Side-chain choices in a minibinder for a bacterial aldolase-family protein

The surface covered by this binder was a patchwork of helices and loops, with exposed methionine, leucine, proline and tryptophan side chains lying among charged residues and accessible backbone. It belonged to a bacterial class II aldolase/adducin N-terminal domain-containing protein.

Target sequence: MNTQYNQEREDLAAAFRWTARLNMHEAVANHFSLAVNESGSKFLLNPIGMHFSEICASDLILIDANDTETMLQHNAPDPTAWAIHSALHRNNPQARCILHVHPKYATILSSLDDKEMKPIDQNTMRFYERVSIDRDFSGMGLGKEAERLSTLLGNNPVLLMGNHGVLTAAKTVASAFDELYYFERSCQTLIGAYQTGKKLHVVSHKVAKKTAQQWIDYDASEMHFEALKRILDKEEPDYKN

Starting binder, a helical design of 77 residues: RRAEYKGTLDRVVQEARWLIDDDIEDPGLARRFRDRLDSLEREFDAAGDDVEAQQDAVRGAAATMQAFDKELREARQ

Predicted starting complex, target first:
Amino acid sequence: MNTQYNQEREDLAAAFRWTARLNMHEAVANHFSLAVNESGSKFLLNPIGMHFSEICASDLILIDANDTETMLQHNAPDPTAWAIHSALHRNNPQARCILHVHPKYATILSSLDDKEMKPIDQNTMRFYERVSIDRDFSGMGLGKEAERLSTLLGNNPVLLMGNHGVLTAAKTVASAFDELYYFERSCQTLIGAYQTGKKLHVVSHKVAKKTAQQWIDYDASEMHFEALKRILDKEEPDYKN
Amino acid sequence: RRAEYKGTLDRVVQEARWLIDDDIEDPGLARRFRDRLDSLEREFDAAGDDVEAQQDAVRGAAATMQAFDKELREARQ
Repeated sequence: MNTQYNQEREDLAAAFRWTARLNMHEAVANHFSLAVNESGSKFLLNPIGMHFSEICASDLILIDANDTETMLQHNAPDPTAWAIHSALHRNNPQARCILHVHPKYATILSSLDDKEMKPIDQNTMRFYERVSIDRDFSGMGLGKEAERLSTLLGNNPVLLMGNHGVLTAAKTVASAFDELYYFERSCQTLIGAYQTGKKLHVVSHKVAKKTAQQWIDYDASEMHFEALKRILDKEEPDYKN
Repeated sequence: RRAEYKGTLDRVVQEARWLIDDDIEDPGLARRFRDRLDSLEREFDAAGDDVEAQQDAVRGAAATMQAFDKELREARQ
């Protein structure tokens, strides 16, 4: 059976599977998308009601942001996901892959008065001055916030959504997943450090800025994601179906 | 499949109503969109087993949500 965008579908499916393996998903509520045309008006998205651990490449639905026929599809998308991903792909075209989840430690950080990622280790420094923070949670119905959140994300790879969760954005699935993976680990480190009750050793602006740039310059996200796909090829080869 | 379309309609209408409830600055516009959503729910109920009428209601609700969202975008500019 021939399905358009096979490589894009396989990459996004792999991200769903690994997000579930790492317990970063929540029930059937979260959503990932990948733009497939230049304008971002067409994108792949997970169907409503599927658990991330069961998603295969062929399960992904093709969304046209401007076509109401989208809602007539079998397993039509969550209208919140349709609204927010449509706005993000429209307003932030360099953000081709968008991953939204409620992982434990990012959600905890999002719930603190001080939501800042502090540069206290090599991983946390990756995100120095590269995290947008939403401080204006106003209830469910994220679609109503779509324009505001797209503006707030700007060119950053991470939007920490206060009192809610996290969203990562990048040009590729590998990059967006790598941002998610390391952001959640960074939140775990920071929350763990706060739990000690001891003072944090926050490095200088110069050291943090330099280290963030080194992460950008020596990007290993493709190497990491290819290894993750090799594991799935052995253990869950149906992700490509 | 009527049950799947009903589920979709309910979710779209809920999202659209959340959008409307948060925009109280223009009560006339809000009332117009609420009336449209109410009408679409009635059209779906009246459709019975008529698949095309079911689809029309769902399509209309999606269009209503998009129209209101577009209005909010333009107002913020």

All structures and binding effects described here were computed, and none was measured in an experiment. The binder met the target through its first and third helices. Each mutant was made from, and compared with, the best design up to that point, called the current lead.

Q66Y, in the third helix, came out level with the starting design in the prediction. Glutamine had rested against target Trp82 and hydrogen-bonded to the backbone of Ala65. Tyrosine kept Trp82, spread over target Asn66, Asp67 and Thr68, and bonded to the Asp67 backbone instead. Binder Asp69 gained contact with Trp82 while Ala62 lost it. The mutation was not kept.

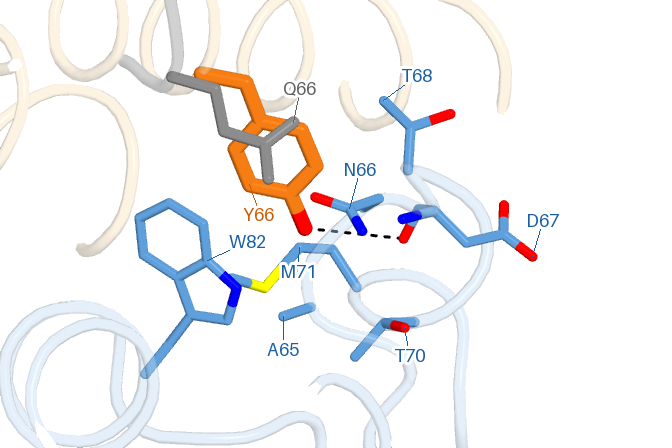
Q66Y near target Ala65, Asp67 and Trp82, with the old side chain in gray, the new one in orange and target residues in blue. The close-ups each come from a single predicted structure, whose polar contacts are dashed; a bond that most other predictions lack is treated as absent in the text.

L72I, farther along that helix, made no appreciable difference to the calculation. Neither isomer held a steady contact with the target, although binder Leu19 now reached target Gly143. Leucine stayed.

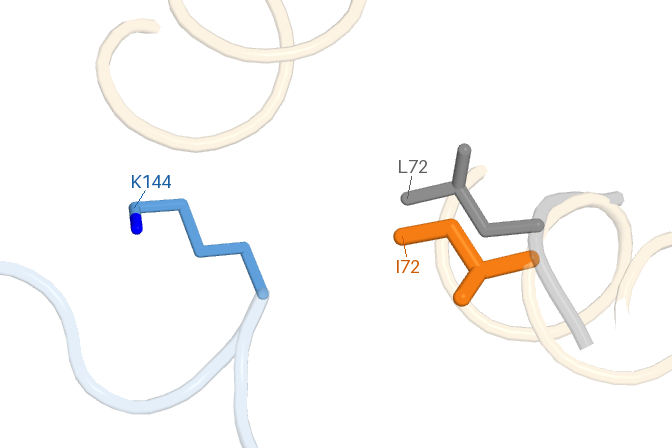
L72I, shown with target Lys144.

R59K, also in the third helix, was predicted to leave affinity about unchanged. Lysine preserved arginine's salt bridge to target Glu69 and lay against target Thr68 and Leu72, while binder Asp69 came near the like-charged target Glu147. Either positive side chain appeared to serve, and arginine was retained.

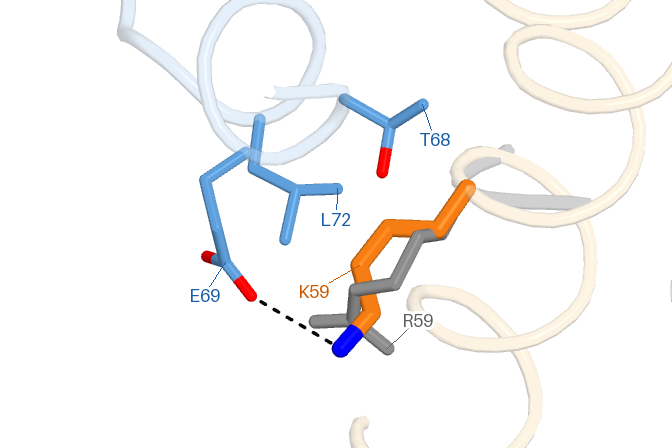
R59K beside target Thr68, Glu69 and Leu72.

K70A was neither favored nor disfavored by the calculation. This third-helix position made no lasting contact with the target as lysine or alanine. Binder Val12 lost its contact with target Met71, and the starting design remained the current lead.

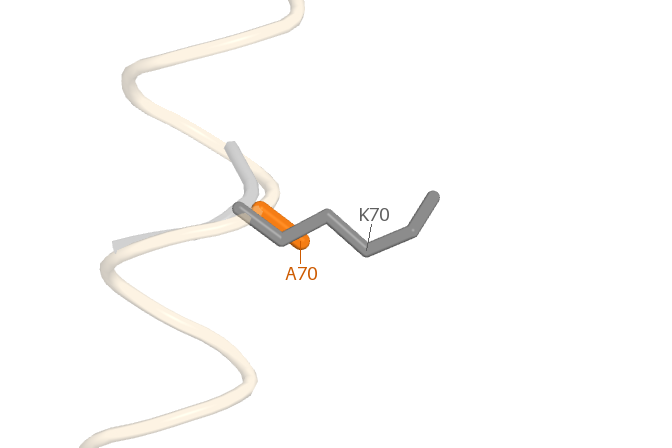
K70A, with no target residue near enough to draw.

V58M was strongly disfavored by the calculation and was dropped. Valine had sat on the third helix against target Met71 and Leu72, whereas the mutant could not be placed reliably on the target. Both residues are hydrophobic, so the longer methionine may simply have lacked room.

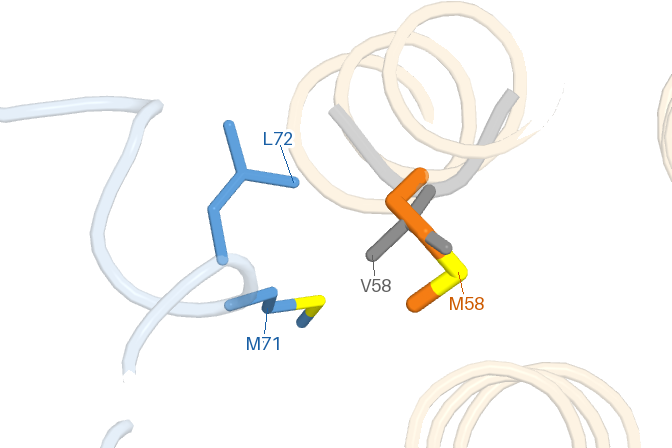
V58M with target Met71 and Leu72.

L19M, in the first helix, came out ahead in the prediction. Leucine had touched target Lys144, and methionine extended that contact to Gly143. Glycine leaves its backbone exposed, and a flexible, unbranched side chain may have settled against it more easily. This mutant became the current lead.

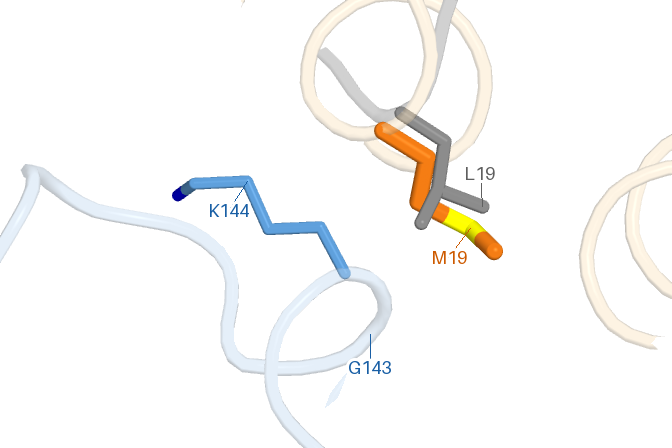
L19M next to target Gly143 and Lys144.

Q66Y, now made alongside Met19, was expected to enhance affinity and was carried forward. Tyrosine again exchanged a backbone hydrogen bond to target Ala65 for one to Asp67, and covered Asn66 through Thr68 as well as Trp82. Binder Arg59 also gained packing against target Glu69 and Leu72. A broad ring with a polar tip plausibly suits this patch, but its own contacts matched the earlier attempt and did not explain the different outcome.

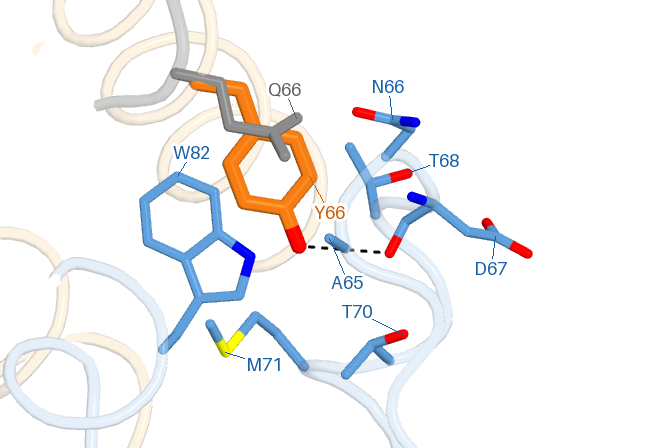
Q66Y among target Asn66, Asp67, Thr68 and Trp82.

R73K, in the third helix, came out far behind in the prediction. Arginine had leaned on target Glu147 and Arg90, despite sharing the latter's charge. Lysine stayed near that charge but packed only against Glu147, and binder Arg59, Tyr66 and Arg76 each lost some contact. Arginine's flat guanidinium group can stack on another arginine, which may have offset the repulsion. Arg73 stayed.

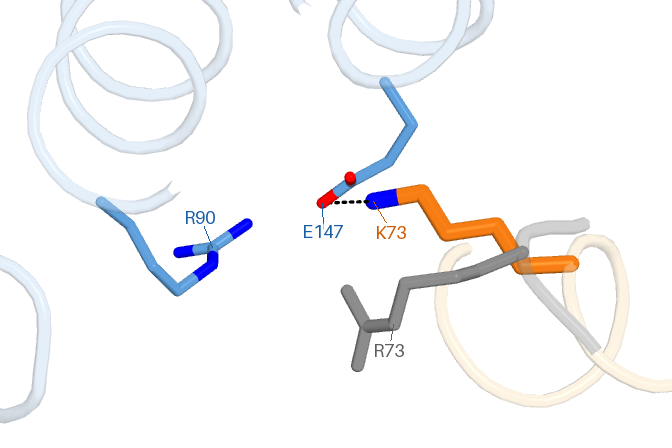
R73K with target Arg90 and Glu147, the old binder superimposed on the new pose.

R76Q, near the end of the third helix, left the prediction essentially where it was. Arginine had lain against target Glu147 and Arg148, while glutamine only grazed them and Lys144. That packing seemed dispensable, but the mutation was not adopted.

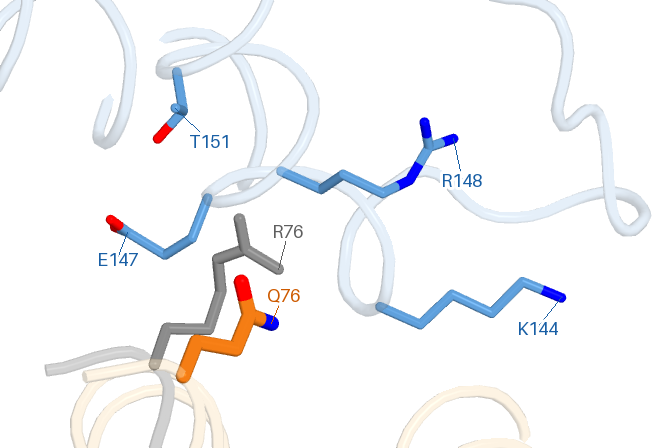
R76Q near target Lys144, Glu147 and Arg148.

R76M came out about even with the current lead. Methionine maintained the contacts with target Glu147 and Arg148, again suggesting that no positive charge was needed here. Binder Arg59 lost some packing, and the current lead stood.

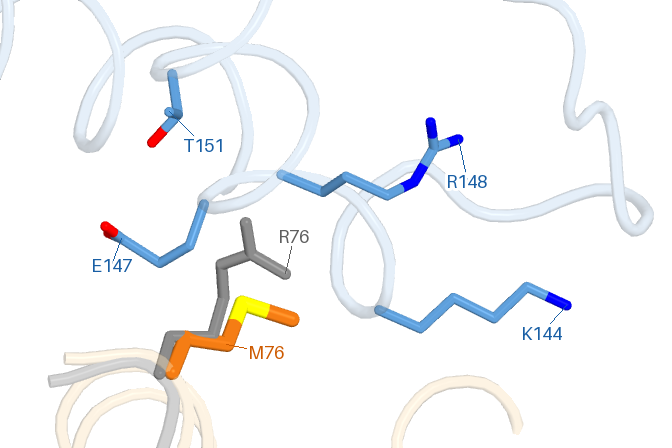
R76M alongside target Lys144, Glu147 and Arg148.

E15V, in the first helix, was expected to reduce affinity and was set aside. Glutamate had touched target Pro79, Thr80 and Gly141, with hydrogen bonds to Thr80 and the backbone of Leu142 and Gly143. Valine offered only packing against Pro79 and Leu142. Binder Trp18 shifted from Gly141 to Leu142, and Asp23 bonded to the backbone of target Lys144, apparently too little to repay the lost hydrogen bonds.

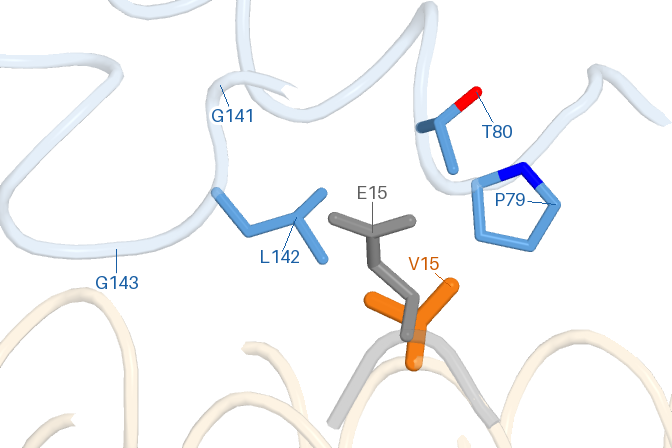
E15V with target Pro79, Thr80 and Gly141 through Gly143.

L72I, repeated in the current lead, was again neutral in the calculation and was not kept. Both side chains merely brushed target Gly143 and Lys144, so moving the branch point changed little locally.

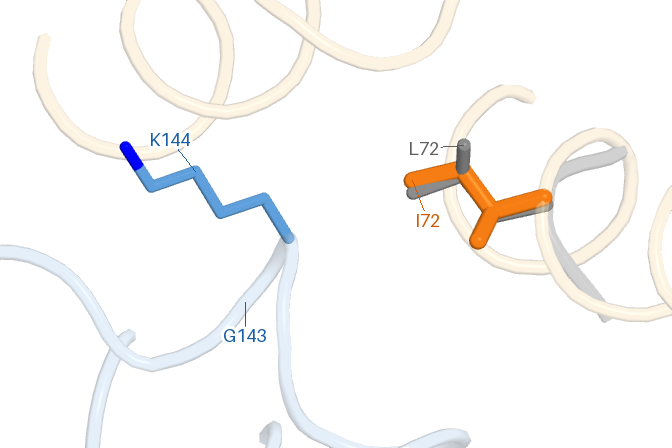
L72I beside target Gly143 and Lys144.

R59A was expected to reduce affinity sharply and was rejected. Alanine could supply neither arginine's salt bridge to target Glu69 nor its long reach to target Leu72, and no dependable binding arrangement emerged. Since lysine had been tolerated, length, positive charge or both probably mattered.

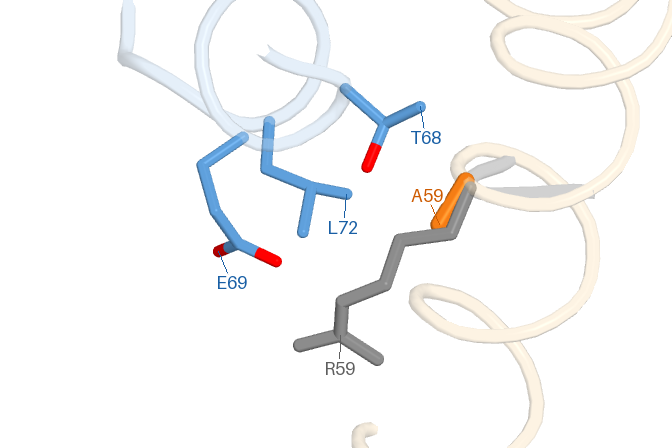
R59A with target Thr68, Glu69 and Leu72, the mutant superimposed on the earlier design's pose.

Q55E, early in the third helix, had little predicted effect. Glutamate rested on target Leu72 just as the similarly shaped glutamine had, suggesting a contact indifferent to the added charge. Glutamine was retained.

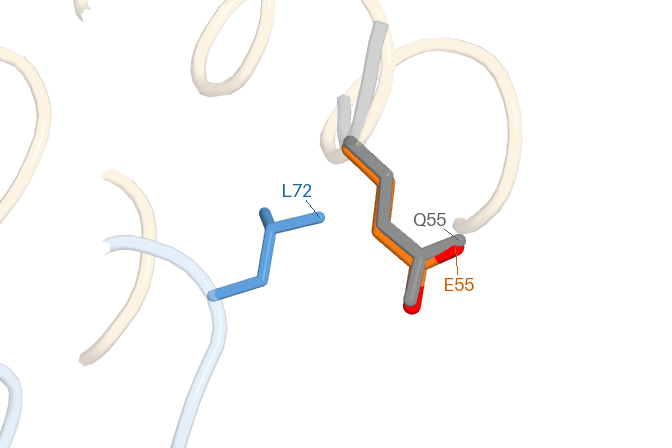
Q55E next to target Leu72.

E4Q, A62F, R73T and R76Q together were heavily disfavored by the calculation, and none was carried forward. Binder Glu4, in the first helix, had hydrogen-bonded to target His74 and the Asn75 backbone, Ala62 had nestled against target Thr68 and Met71, and both arginines had touched Glu147. The mutant's position on the target was too uncertain to assign contacts. Crowding by phenylalanine and removal of Arg73 were plausible causes, but only R76Q had been tested alone.

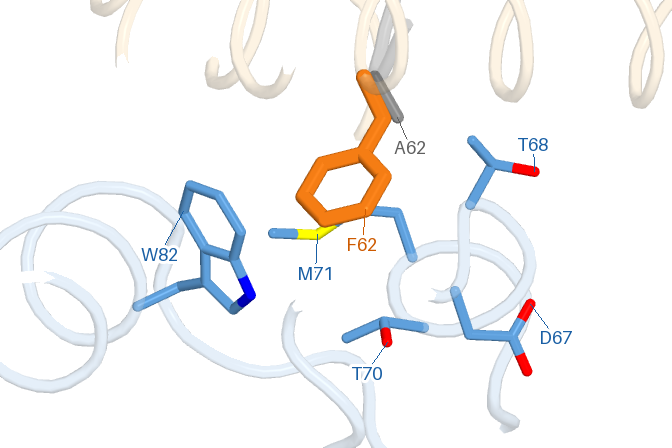
A62F among target Thr68, Met71 and Trp82.

V12L, E15V, L72I and R76M together were favored by the calculation and gave the new current lead. On the first helix, Leu12 kept valine's contacts with target Met71 and Pro79, while Val15 again traded hydrogen bonds for packing on Pro79 and Leu142. On the third, Ile72 now sat against target Gly143 and Lys144, and Met76 against Lys144 and Glu147. Binder Trp18 and Asp23 adjusted as they had with E15V, and Met19 left Gly143.

Separately, E15V had been disfavored and L72I and R76M neutral. The larger Leu12 may have complemented the smaller Val15 in a continuous nonpolar surface, but V12L was never made alone, so the credit belonged to the set.

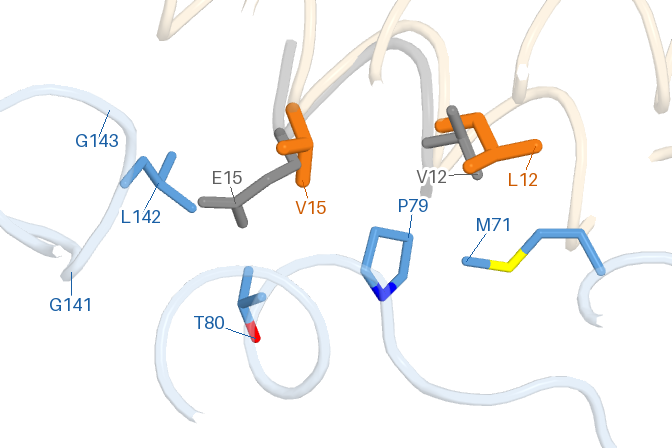
E15V and V12L with target Met71, Pro79, Thr80 and Leu142.

F68V, in the third helix, came out ahead in the prediction and was kept. Neither phenylalanine nor valine consistently touched the target, so the contacts offered no explanation. An effect on the binder's own packing was one possibility.

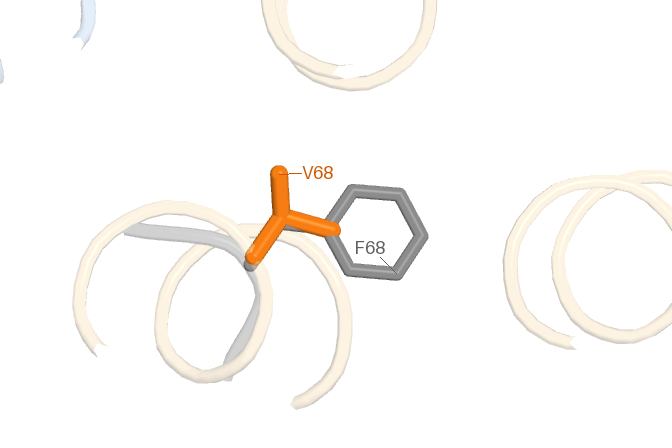
F68V, with no target residue within drawing range.

L12V, M19L, G28D and Y66I together came out behind in the prediction and were discarded. Val12 and Leu19 touched the same target residues as their predecessors, and position 28, in the second helix, stayed clear of the interface. Ile66 retained target Asn66 and Trp82 but lost Asp67, Thr68, Met71 and the backbone hydrogen bond. Binder Val15 and Trp18 also parted from target Leu142. Losing the tyrosine probably contributed, though its share could not be separated.

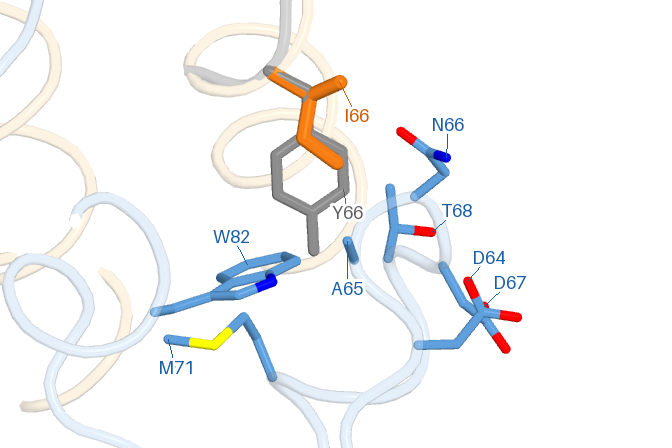
Y66I near target Asn66, Asp67, Thr68, Met71 and Trp82.

The best design overall carried V12L, E15V, L19M, Q66Y, F68V, L72I and R76M, and came out far ahead of the starting binder in the prediction.

Its sequence: RRAEYKGTLDRLVQVARWMIDDDIEDPGLARRFRDRLDSLEREFDAAGDDVEAQQDAVRGAAATMYAVDKEIREAMQ

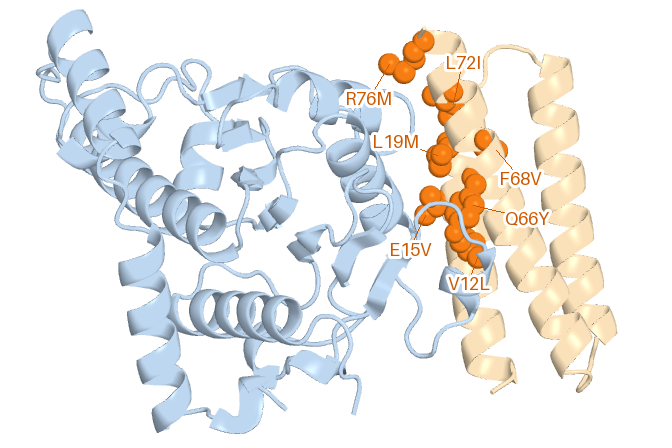
The whole final complex, with the target in pale blue, the binder in pale orange and side chains that differ from the start as orange spheres.

Against this target, the predictions favored a nonpolar binder face over target Met71, Leu72, Pro79, Trp82 and Leu142. On the binder's third helix, they preferred compact Val58, a long positive residue at 59 facing target Glu69, and arginine at 73 beside target Arg90 and Glu147. Tyr66, with its ring and backbone hydrogen bond, was favored once Met19 was present. On the first helix, they preferred methionine at 19, and at 15 a hydrogen-bonding glutamate unless valine came with Leu12, Ile72 and Met76. Away from the interface, valine was favored over phenylalanine at 68, while binder positions 55, 70, 72 and 76 tolerated the single mutations tried. The changes to avoid, according to the predictions, were methionine at 58, alanine at 59, lysine at 73, valine at 15 on its own and, less certainly, a bulky ring at 62.